User: The target is a prenyltransferase from Pseudomonadota: MPTPSTNDLPLAVDLDGTLIRTDVFARQLLSFVAREPWRVPQLLVWFARGRAYVKARLAGYAPDPATLPYDERVLAWLQAERARGRTIVLASASDRRAVEAVAAHVGVFDAVFASDGRTNLKARRKAEALKAAFPQGFVYAGNESADLAVWEAAAGVVLVNCDPALARKCRSRFAIECSFPR

The starting design is a 71-residue minibinder: SRARRRAIRRLLRVMRLIIKYAVANPDDDENDKFIISLILFAWDAVNAGASADDVERAVRRRYRDHVRAKQ

Predicted structure:
Amino acid sequence: MPTPSTNDLPLAVDLDGTLIRTDVFARQLLSFVAREPWRVPQLLVWFARGRAYVKARLAGYAPDPATLPYDERVLAWLQAERARGRTIVLASASDRRAVEAVAAHVGVFDAVFASDGRTNLKARRKAEALKAAFPQGFVYAGNESADLAVWEAAAGVVLVNCDPALARKCRSRFAIECSFPR
Amino acid sequence: SRARRRAIRRLLRVMRLIIKYAVANPDDDENDKFIISLILFAWDAVNAGASADDVERAVRRRYRDHVRAKQ
Repeated sequence: MPTPSTNDLPLAVDLDGTLIRTDVFARQLLSFVAREPWRVPQLLVWFARGRAYVKARLAGYAPDPATLPYDERVLAWLQAERARGRTIVLASASDRRAVEAVAAHVGVFDAVFASDGRTNLKARRKAEALKAAFPQGFVYAGNESADLAVWEAAAGVVLVNCDPALARKCRSRFAIECSFPR
Repeated sequence: SRARRRAIRRLLRVMRLIIKYAVANPDDDENDKFIISLILFAWDAVNAGASADDVERAVRRRYRDHVRAKQ
């Protein structure tokens, strides 16, 4: 019986700071302020409802996916993994509409896991969603300490643009499939 | 008008700094209340005619104090 490699498990990829070198939420906020500066007080009301609510209200201010600063190393890697037949998903705390647009533009993703107006898909909630979808295991690509909760649930780890201290911590604790240093 | 465009540019400059802080901090009630306080402060100050330099300096100070208080 062949034993499947962790490199054959579904690959879940984060968006902000991982697939792209920027943050979609930051881009949405700046676009909102630039286009409708008189509505800045409305942000106060939305933030009082929580970040998931703000992200949902700003879905119409999502950047054009074609203009985003993709990490070309990560893109090339994902294209190669898709060519090998690997299942690849985009898993992001950003609003679903923005995440789906990115996934459609890039064209390598089999599914999207994203925030809606009620759930901010981050940390433990992201880990739980991915475990439920992939009970056989998954590999997760992320960039920051918030991703530790997801990495702890993963069978393998990909490090993208991590600061050196986080990268050292992850190398001592997890099975690293690959890394894309800063 | 020229004055309105200047006020919008000041607001955008200050909001870039506040948004940087919002993204850098955990998504929890305490940090979100702090971000709300920064947005309110910046909005009032810019509309009162404060310079972007002065507002940014005050925003950076408030952020520094917030981070220190959480240590």

Where do they meet?

Expert: Mostly along a hydrophobic, helical stretch of the target. The binder's first helix lies against target Ala26, Leu29, Leu30, Val33, Ala34 and Pro37, and its second covers target Trp38, Val40, Pro41, Leu44 and Phe47. Around the binder's connecting loop, target Arg51 and Asn120 offer polar contacts. All structures and binding effects here come from computation, with none measured.

User: Is binder Leu12→Arg a gain-of-affinity swap?

Expert: Yes, predicted affinity improves. Leu12, on the first helix, rests against target Val33 and Ala34. Arginine keeps those contacts and adds a hydrogen bond to the backbone of Ala34, which probably explains the gain. Binder Met15 also reaches target Val40, and binder Val23 reaches target Phe25. This variant becomes the working design.

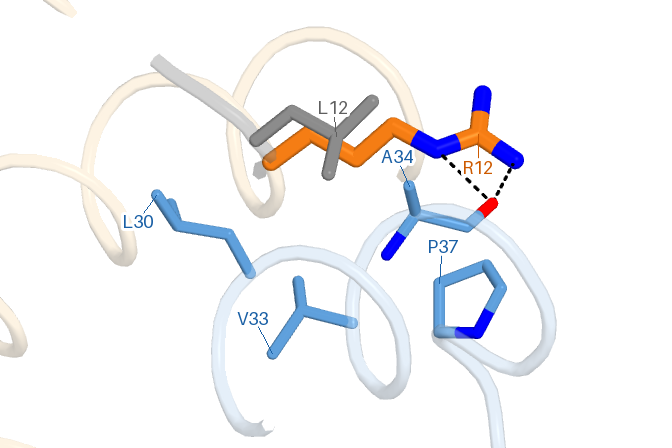
Leu12→Arg, with the old side chain in gray, the new one in orange, and target Leu30, Val33, Ala34 and Pro37 in blue. Only one of the repeated predictions is pictured each time, with dashes for its possible hydrogen bonds; the text follows the consensus of the predictions, so the two can differ.

User: I need a binder at least as good as the working design. Does Arg16→Tyr clear that bar?

Expert: No, it is predicted to fall far short. Arg16, on the first helix, leans on target Leu30. With tyrosine the binder cannot be placed reliably, so its new contacts are unknown. A rigid ring may fit less well than arginine's flexible chain.

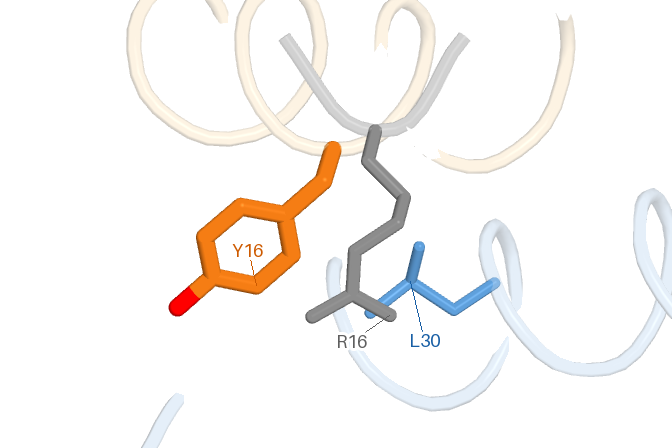
Arg16→Tyr beside target Leu30.

User: Verdict on Asp27→Ile?

Expert: Strongly detrimental, as modelled. In the working design, this loop aspartate lies against target Arg51, forms a salt bridge with it and hydrogen-bonds to target Asn120. Isoleucine's side chain can make neither polar bond, but with no dependable structure for the variant, the cause is uncertain.

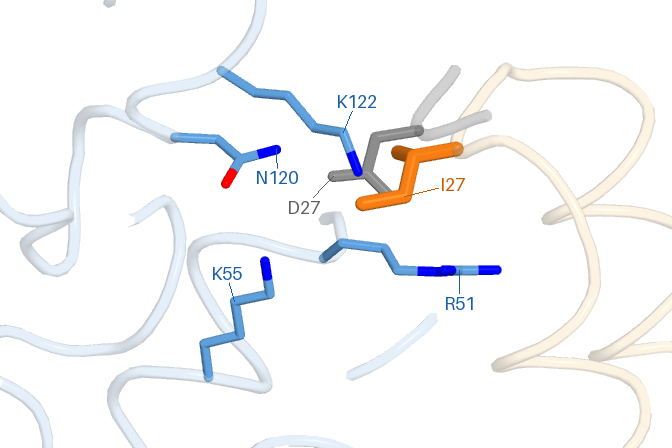
Asp27→Ile near target Arg51, Lys55, Asn120 and Lys122.

User: Do Arg16→Phe and Asp27→Pro together bring stronger binding?

Expert: No, predicted binding weakens sharply, and no clear binding mode emerges. The swaps put a ring where the binder meets target Leu30 and restrict the loop that meets target Arg51 and Asn120. Either or both could be responsible.

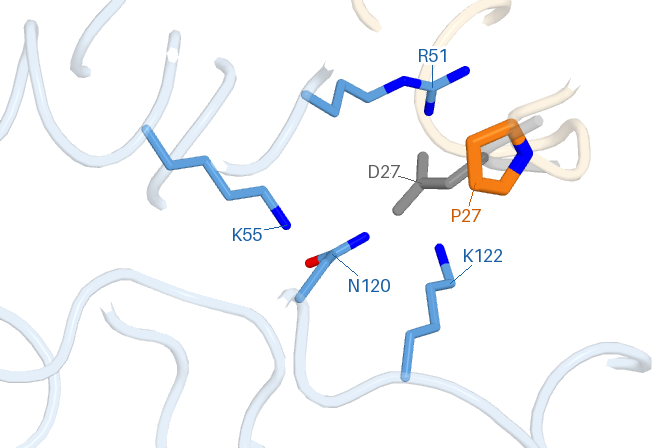
Asp27→Pro with target Arg51 and Asn120.

User: Does Met15→Phe gain affinity?

Expert: No, computed affinity drops steeply. Met15 sits on the first helix against target Val33 and Val40. The variant has no trustworthy placement, but methionine plausibly bends to fit these valines in a way that a broad ring cannot.

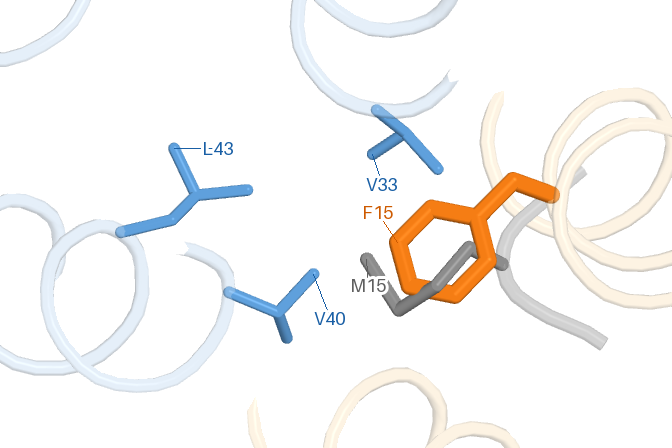
Met15→Phe among target Val33, Val40 and Leu43.

User: Is Asp27→Gln at least as good as the working design?

Expert: No, it is predicted to be much worse. Glutamine still touches target Arg51, but the salt bridge and the hydrogen bond to target Asn120 are gone. The loop may poorly accommodate a longer side chain that makes no compensating bonds.

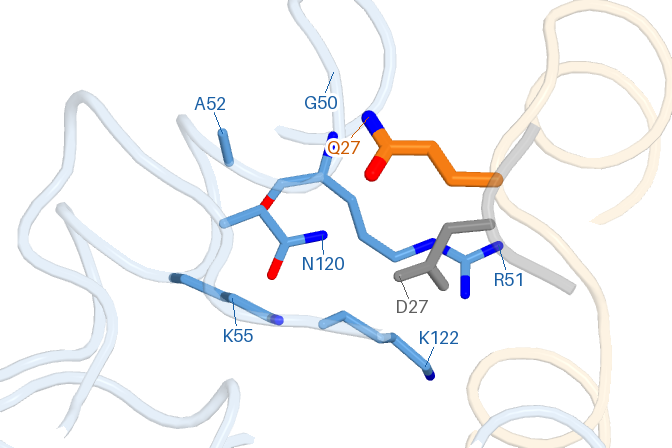
Asp27→Gln near target Gly50, Arg51 and Asn120.

User: What is the verdict on Ile39→Arg with Leu40→Tyr?

Expert: Very detrimental in the prediction. Both original residues, on the second helix, contact target Leu44, and Ile39 also meets target Phe47. The variant's position is unresolved. Adding a charge and a larger ring to this oily patch could spoil the fit, though their effects cannot be separated.

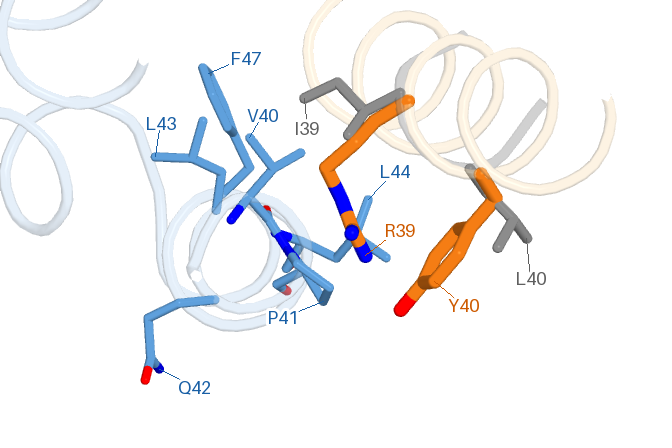
Ile39→Arg and Leu40→Tyr laid onto the earlier design's pose, near target Leu43, Leu44 and Phe47.

User: Does Asn47→Arg make binding stronger?

Expert: No, binding is expected to weaken. Neither asparagine nor arginine at this second-helix position keeps a consistent contact with the target, so the contacts do not explain the loss.

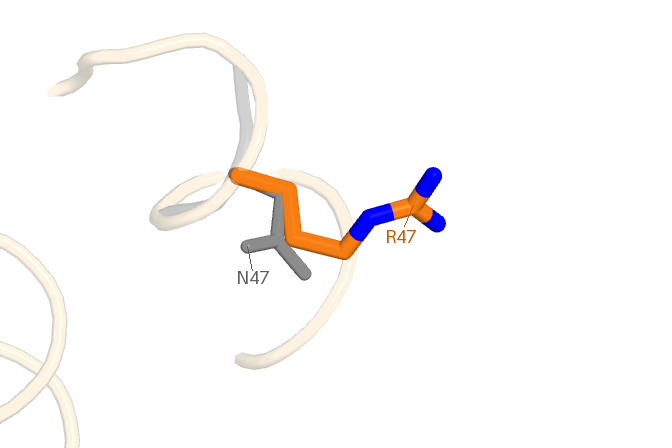
Asn47→Arg, with no target residue close enough to be drawn.

User: Is Val23→Ile a gain-of-affinity swap?

Expert: No, it reduces predicted affinity. Val23, late in the first helix, touches target Asp23, Phe25 and Ala26. Isoleucine loses Phe25, and binder Met15 loses target Val40. The extra methyl group may nudge the helix out of its seat.

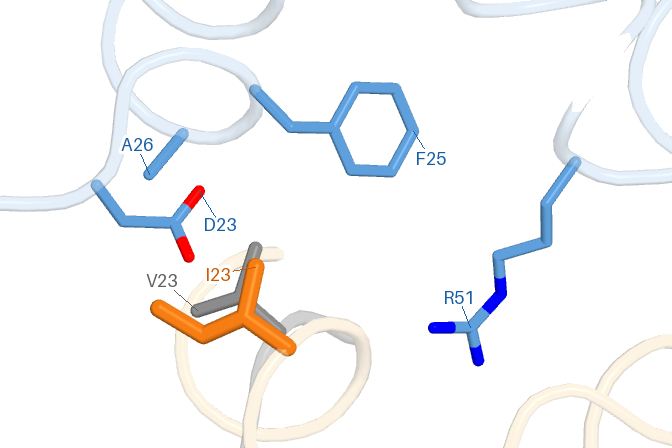
Val23→Ile beside target Asp23, Phe25 and Ala26.

User: Does Ala22→Tyr with Ile39→Tyr at least match the working design?

Expert: No, the prediction puts it far below. Ala22, on the first helix, makes a backbone hydrogen bond to target Arg51, while Ile39 nestles against target Leu44 and Phe47. The tyrosines may crowd the interface, but there is no reliable complex to show this, and neither can be blamed alone.

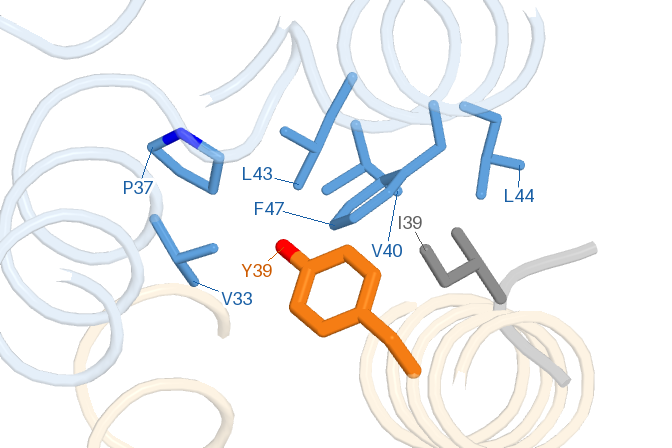
Ile39→Tyr near target Leu43, Leu44 and Phe47.

User: Verdict on Ile19→Lys?

Expert: Highly detrimental to computed binding. Ile19, on the first helix, fits among target Ala26, Leu29 and Leu30. The lysine variant finds no convincing placement, probably because burying a charge among nonpolar side chains is costly.

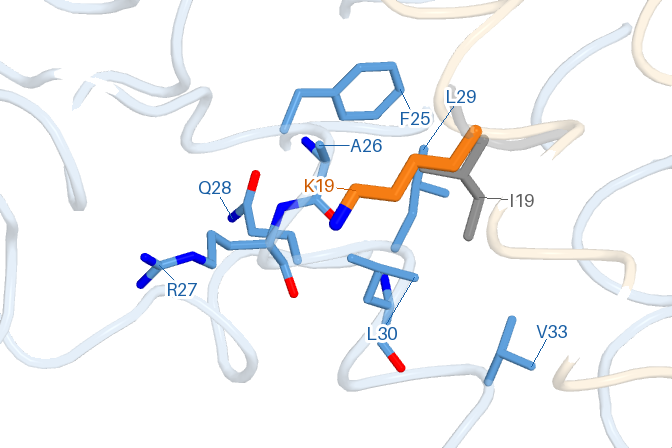
Ile19→Lys laid onto the earlier design's pose, with target Ala26, Leu29 and Leu30.

User: Do Arg12→Glu and Leu40→Tyr strengthen binding?

Expert: No, modelled binding is far weaker, and the bound arrangement is uncertain. Glutamate cannot donate arginine's hydrogen bond to the backbone of target Ala34, and tyrosine may fit poorly against target Leu44. Both variants containing Leu40→Tyr fare badly, but neither isolates it.

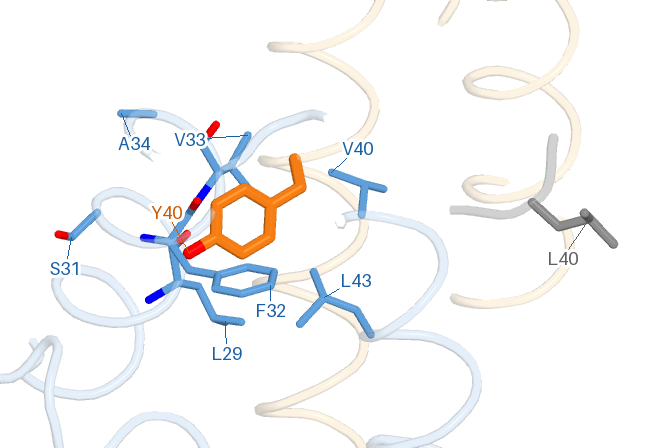
Leu40→Tyr laid onto the earlier design's pose, with target Val33, Val40 and Leu43.

User: Does Asp27→Ala raise affinity?

Expert: No, predicted affinity is about the same. Alanine stays against target Arg51 without the salt bridge or the hydrogen bond to target Asn120, so those bonds appear dispensable. Isoleucine and glutamine may therefore suffer from their bulk or shape. The working design still carries only Leu12→Arg.

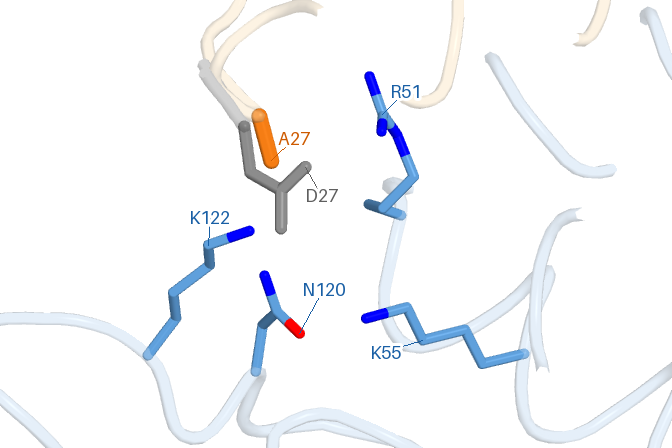
Asp27→Ala near target Arg51 and Asn120.

User: Does Asp32→Gly clear the bar set by the working design?

Expert: No, it is predicted to miss by a wide margin. Asp32, on the second helix, rests against target Arg51 and forms a salt bridge with it. The variant cannot be positioned with confidence. Glycine removes the charge and may also loosen the helix.

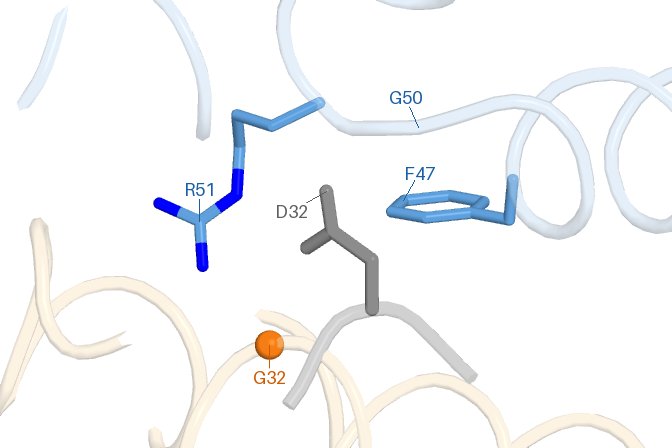
Asp32→Gly near target Phe47, Gly50 and Arg51.

User: What is the verdict on Ile8→Phe?

Expert: Strongly beneficial, as modelled. Ile8, early in the first helix, touches only target Pro37, whereas phenylalanine also reaches target Trp38. Aromatic rings pair well with both proline and tryptophan, a likely source of the gain. Binder Arg12 now meets target Pro37 too, while binder Met15 loses target Val40. Phe8 joins Arg12 in the working design.

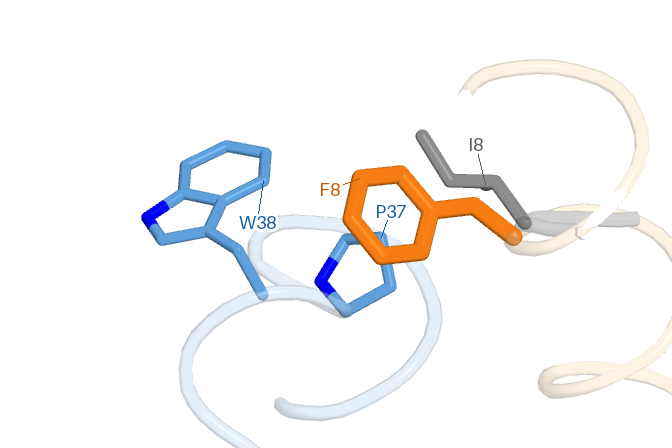
Ile8→Phe beside target Pro37 and Trp38.

User: Do Arg12→Tyr and Asp32→Glu bring stronger binding?

Expert: No, predicted binding roughly matches the working design. Tyrosine keeps target Val33 and Ala34 and adds Leu30, but gives up Pro37 and the backbone hydrogen bond. Glutamate preserves the salt bridge to target Arg51. The swaps may each be neutral or may offset one another, and neither is carried forward.

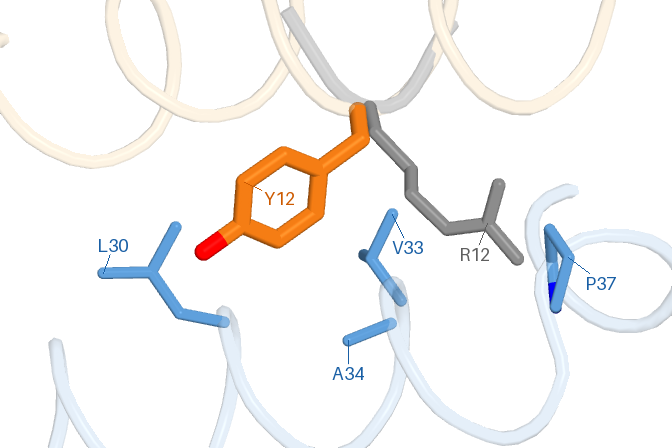
Arg12→Tyr with target Leu30, Val33, Ala34 and Pro37.

User: Is Ala22→Ile with Asn25→Leu a gain in affinity?

Expert: Yes, computed affinity improves. Ile22 keeps alanine's backbone hydrogen bond to target Arg51 and adds hydrophobic contacts with target Phe25, Leu29 and Phe47. In the binder's loop, Asn25 only grazes Arg51, whereas Leu25 and its neighbor Pro26 make backbone hydrogen bonds to it. Binder Ile39 gains target Leu43, and binder Val23 loses target Phe25. Fuller packing and a better seated loop could both contribute, so neither swap gets sole credit. Both enter the working design.

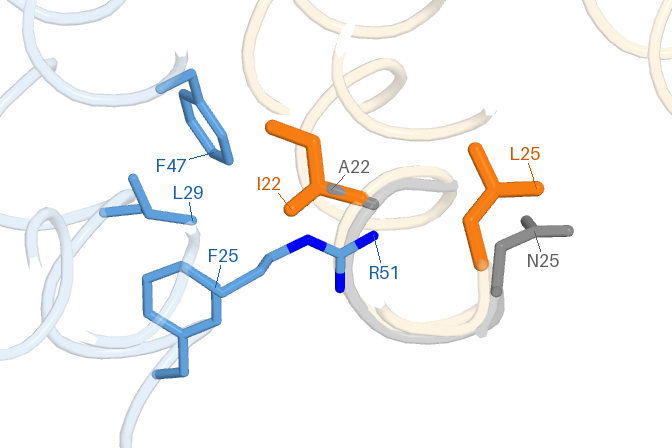
Ala22→Ile and Asn25→Leu with target Phe25, Leu29, Phe47 and Arg51.

User: Does Met15→Phe with Ile22→Ala measure up to the working design?

Expert: No, it is expected to bind far more weakly. Phe15 touches target Val33 and Val40, as methionine does in the working design. Ala22 keeps its backbone bond but loses target Phe25, Leu29 and Phe47. Binder Leu25 and Pro26 lose their bonds to target Arg51, and binder Ile39 loses target Leu43. The lost packing probably matters, but Met15→Phe alone was also damaging earlier. Neither swap is kept.

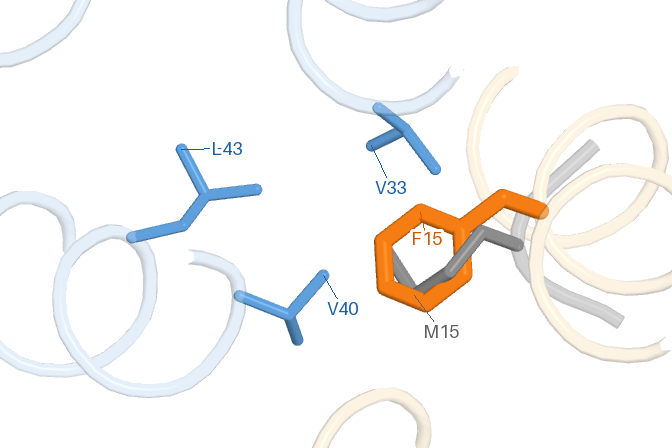
Met15→Phe near target Val33, Val40 and Leu43.

User: Which design is best overall?

Expert: The one carrying Ile8→Phe, Leu12→Arg, Ala22→Ile and Asn25→Leu. It is predicted to bind far better than the starting design, with a confidently modelled interface. Its sequence is: SRARRRAFRRLRRVMRLIIKYIVALPDDDENDKFIISLILFAWDAVNAGASADDVERAVRRRYRDHVRAKQ

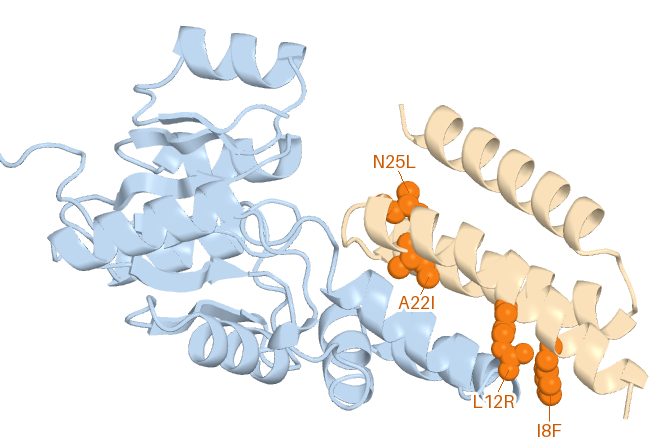
The whole final complex, with the target in pale blue, the binder in pale orange and the side chains that differ from the start as orange spheres.

User: What does this target want from a binder?

Expert: The predictions favor a closely fitted hydrophobic face. On the binder's first helix, that means an aromatic ring at position 8 for target Pro37 and Trp38, and a long side chain at 12, such as arginine bonding to the backbone of target Ala34. They favor flexible Met15 and Arg16, followed by aliphatic Ile19, Ile22 and Val23, with Ile22 supported in combination with Leu25. On the second helix, binder Ile35, Ile36, Ile39 and Leu40 cover the patch around target Leu44 and Phe47, and binder Trp43 meets target Trp38, Val40 and Pro41.

Around target Arg51, the predictions favor backbone hydrogen bonds from the binder's loop, an acidic residue at binder position 32, and a compact aspartate or alanine at 27. On the binder they disfavor aromatic rings at 15 and 16, lysine at 19, isoleucine at 23, isoleucine or glutamine at 27, glycine at 32 and arginine at 47. Large polar residues at 39 and 40 also look risky, although that evidence comes only from combined swaps.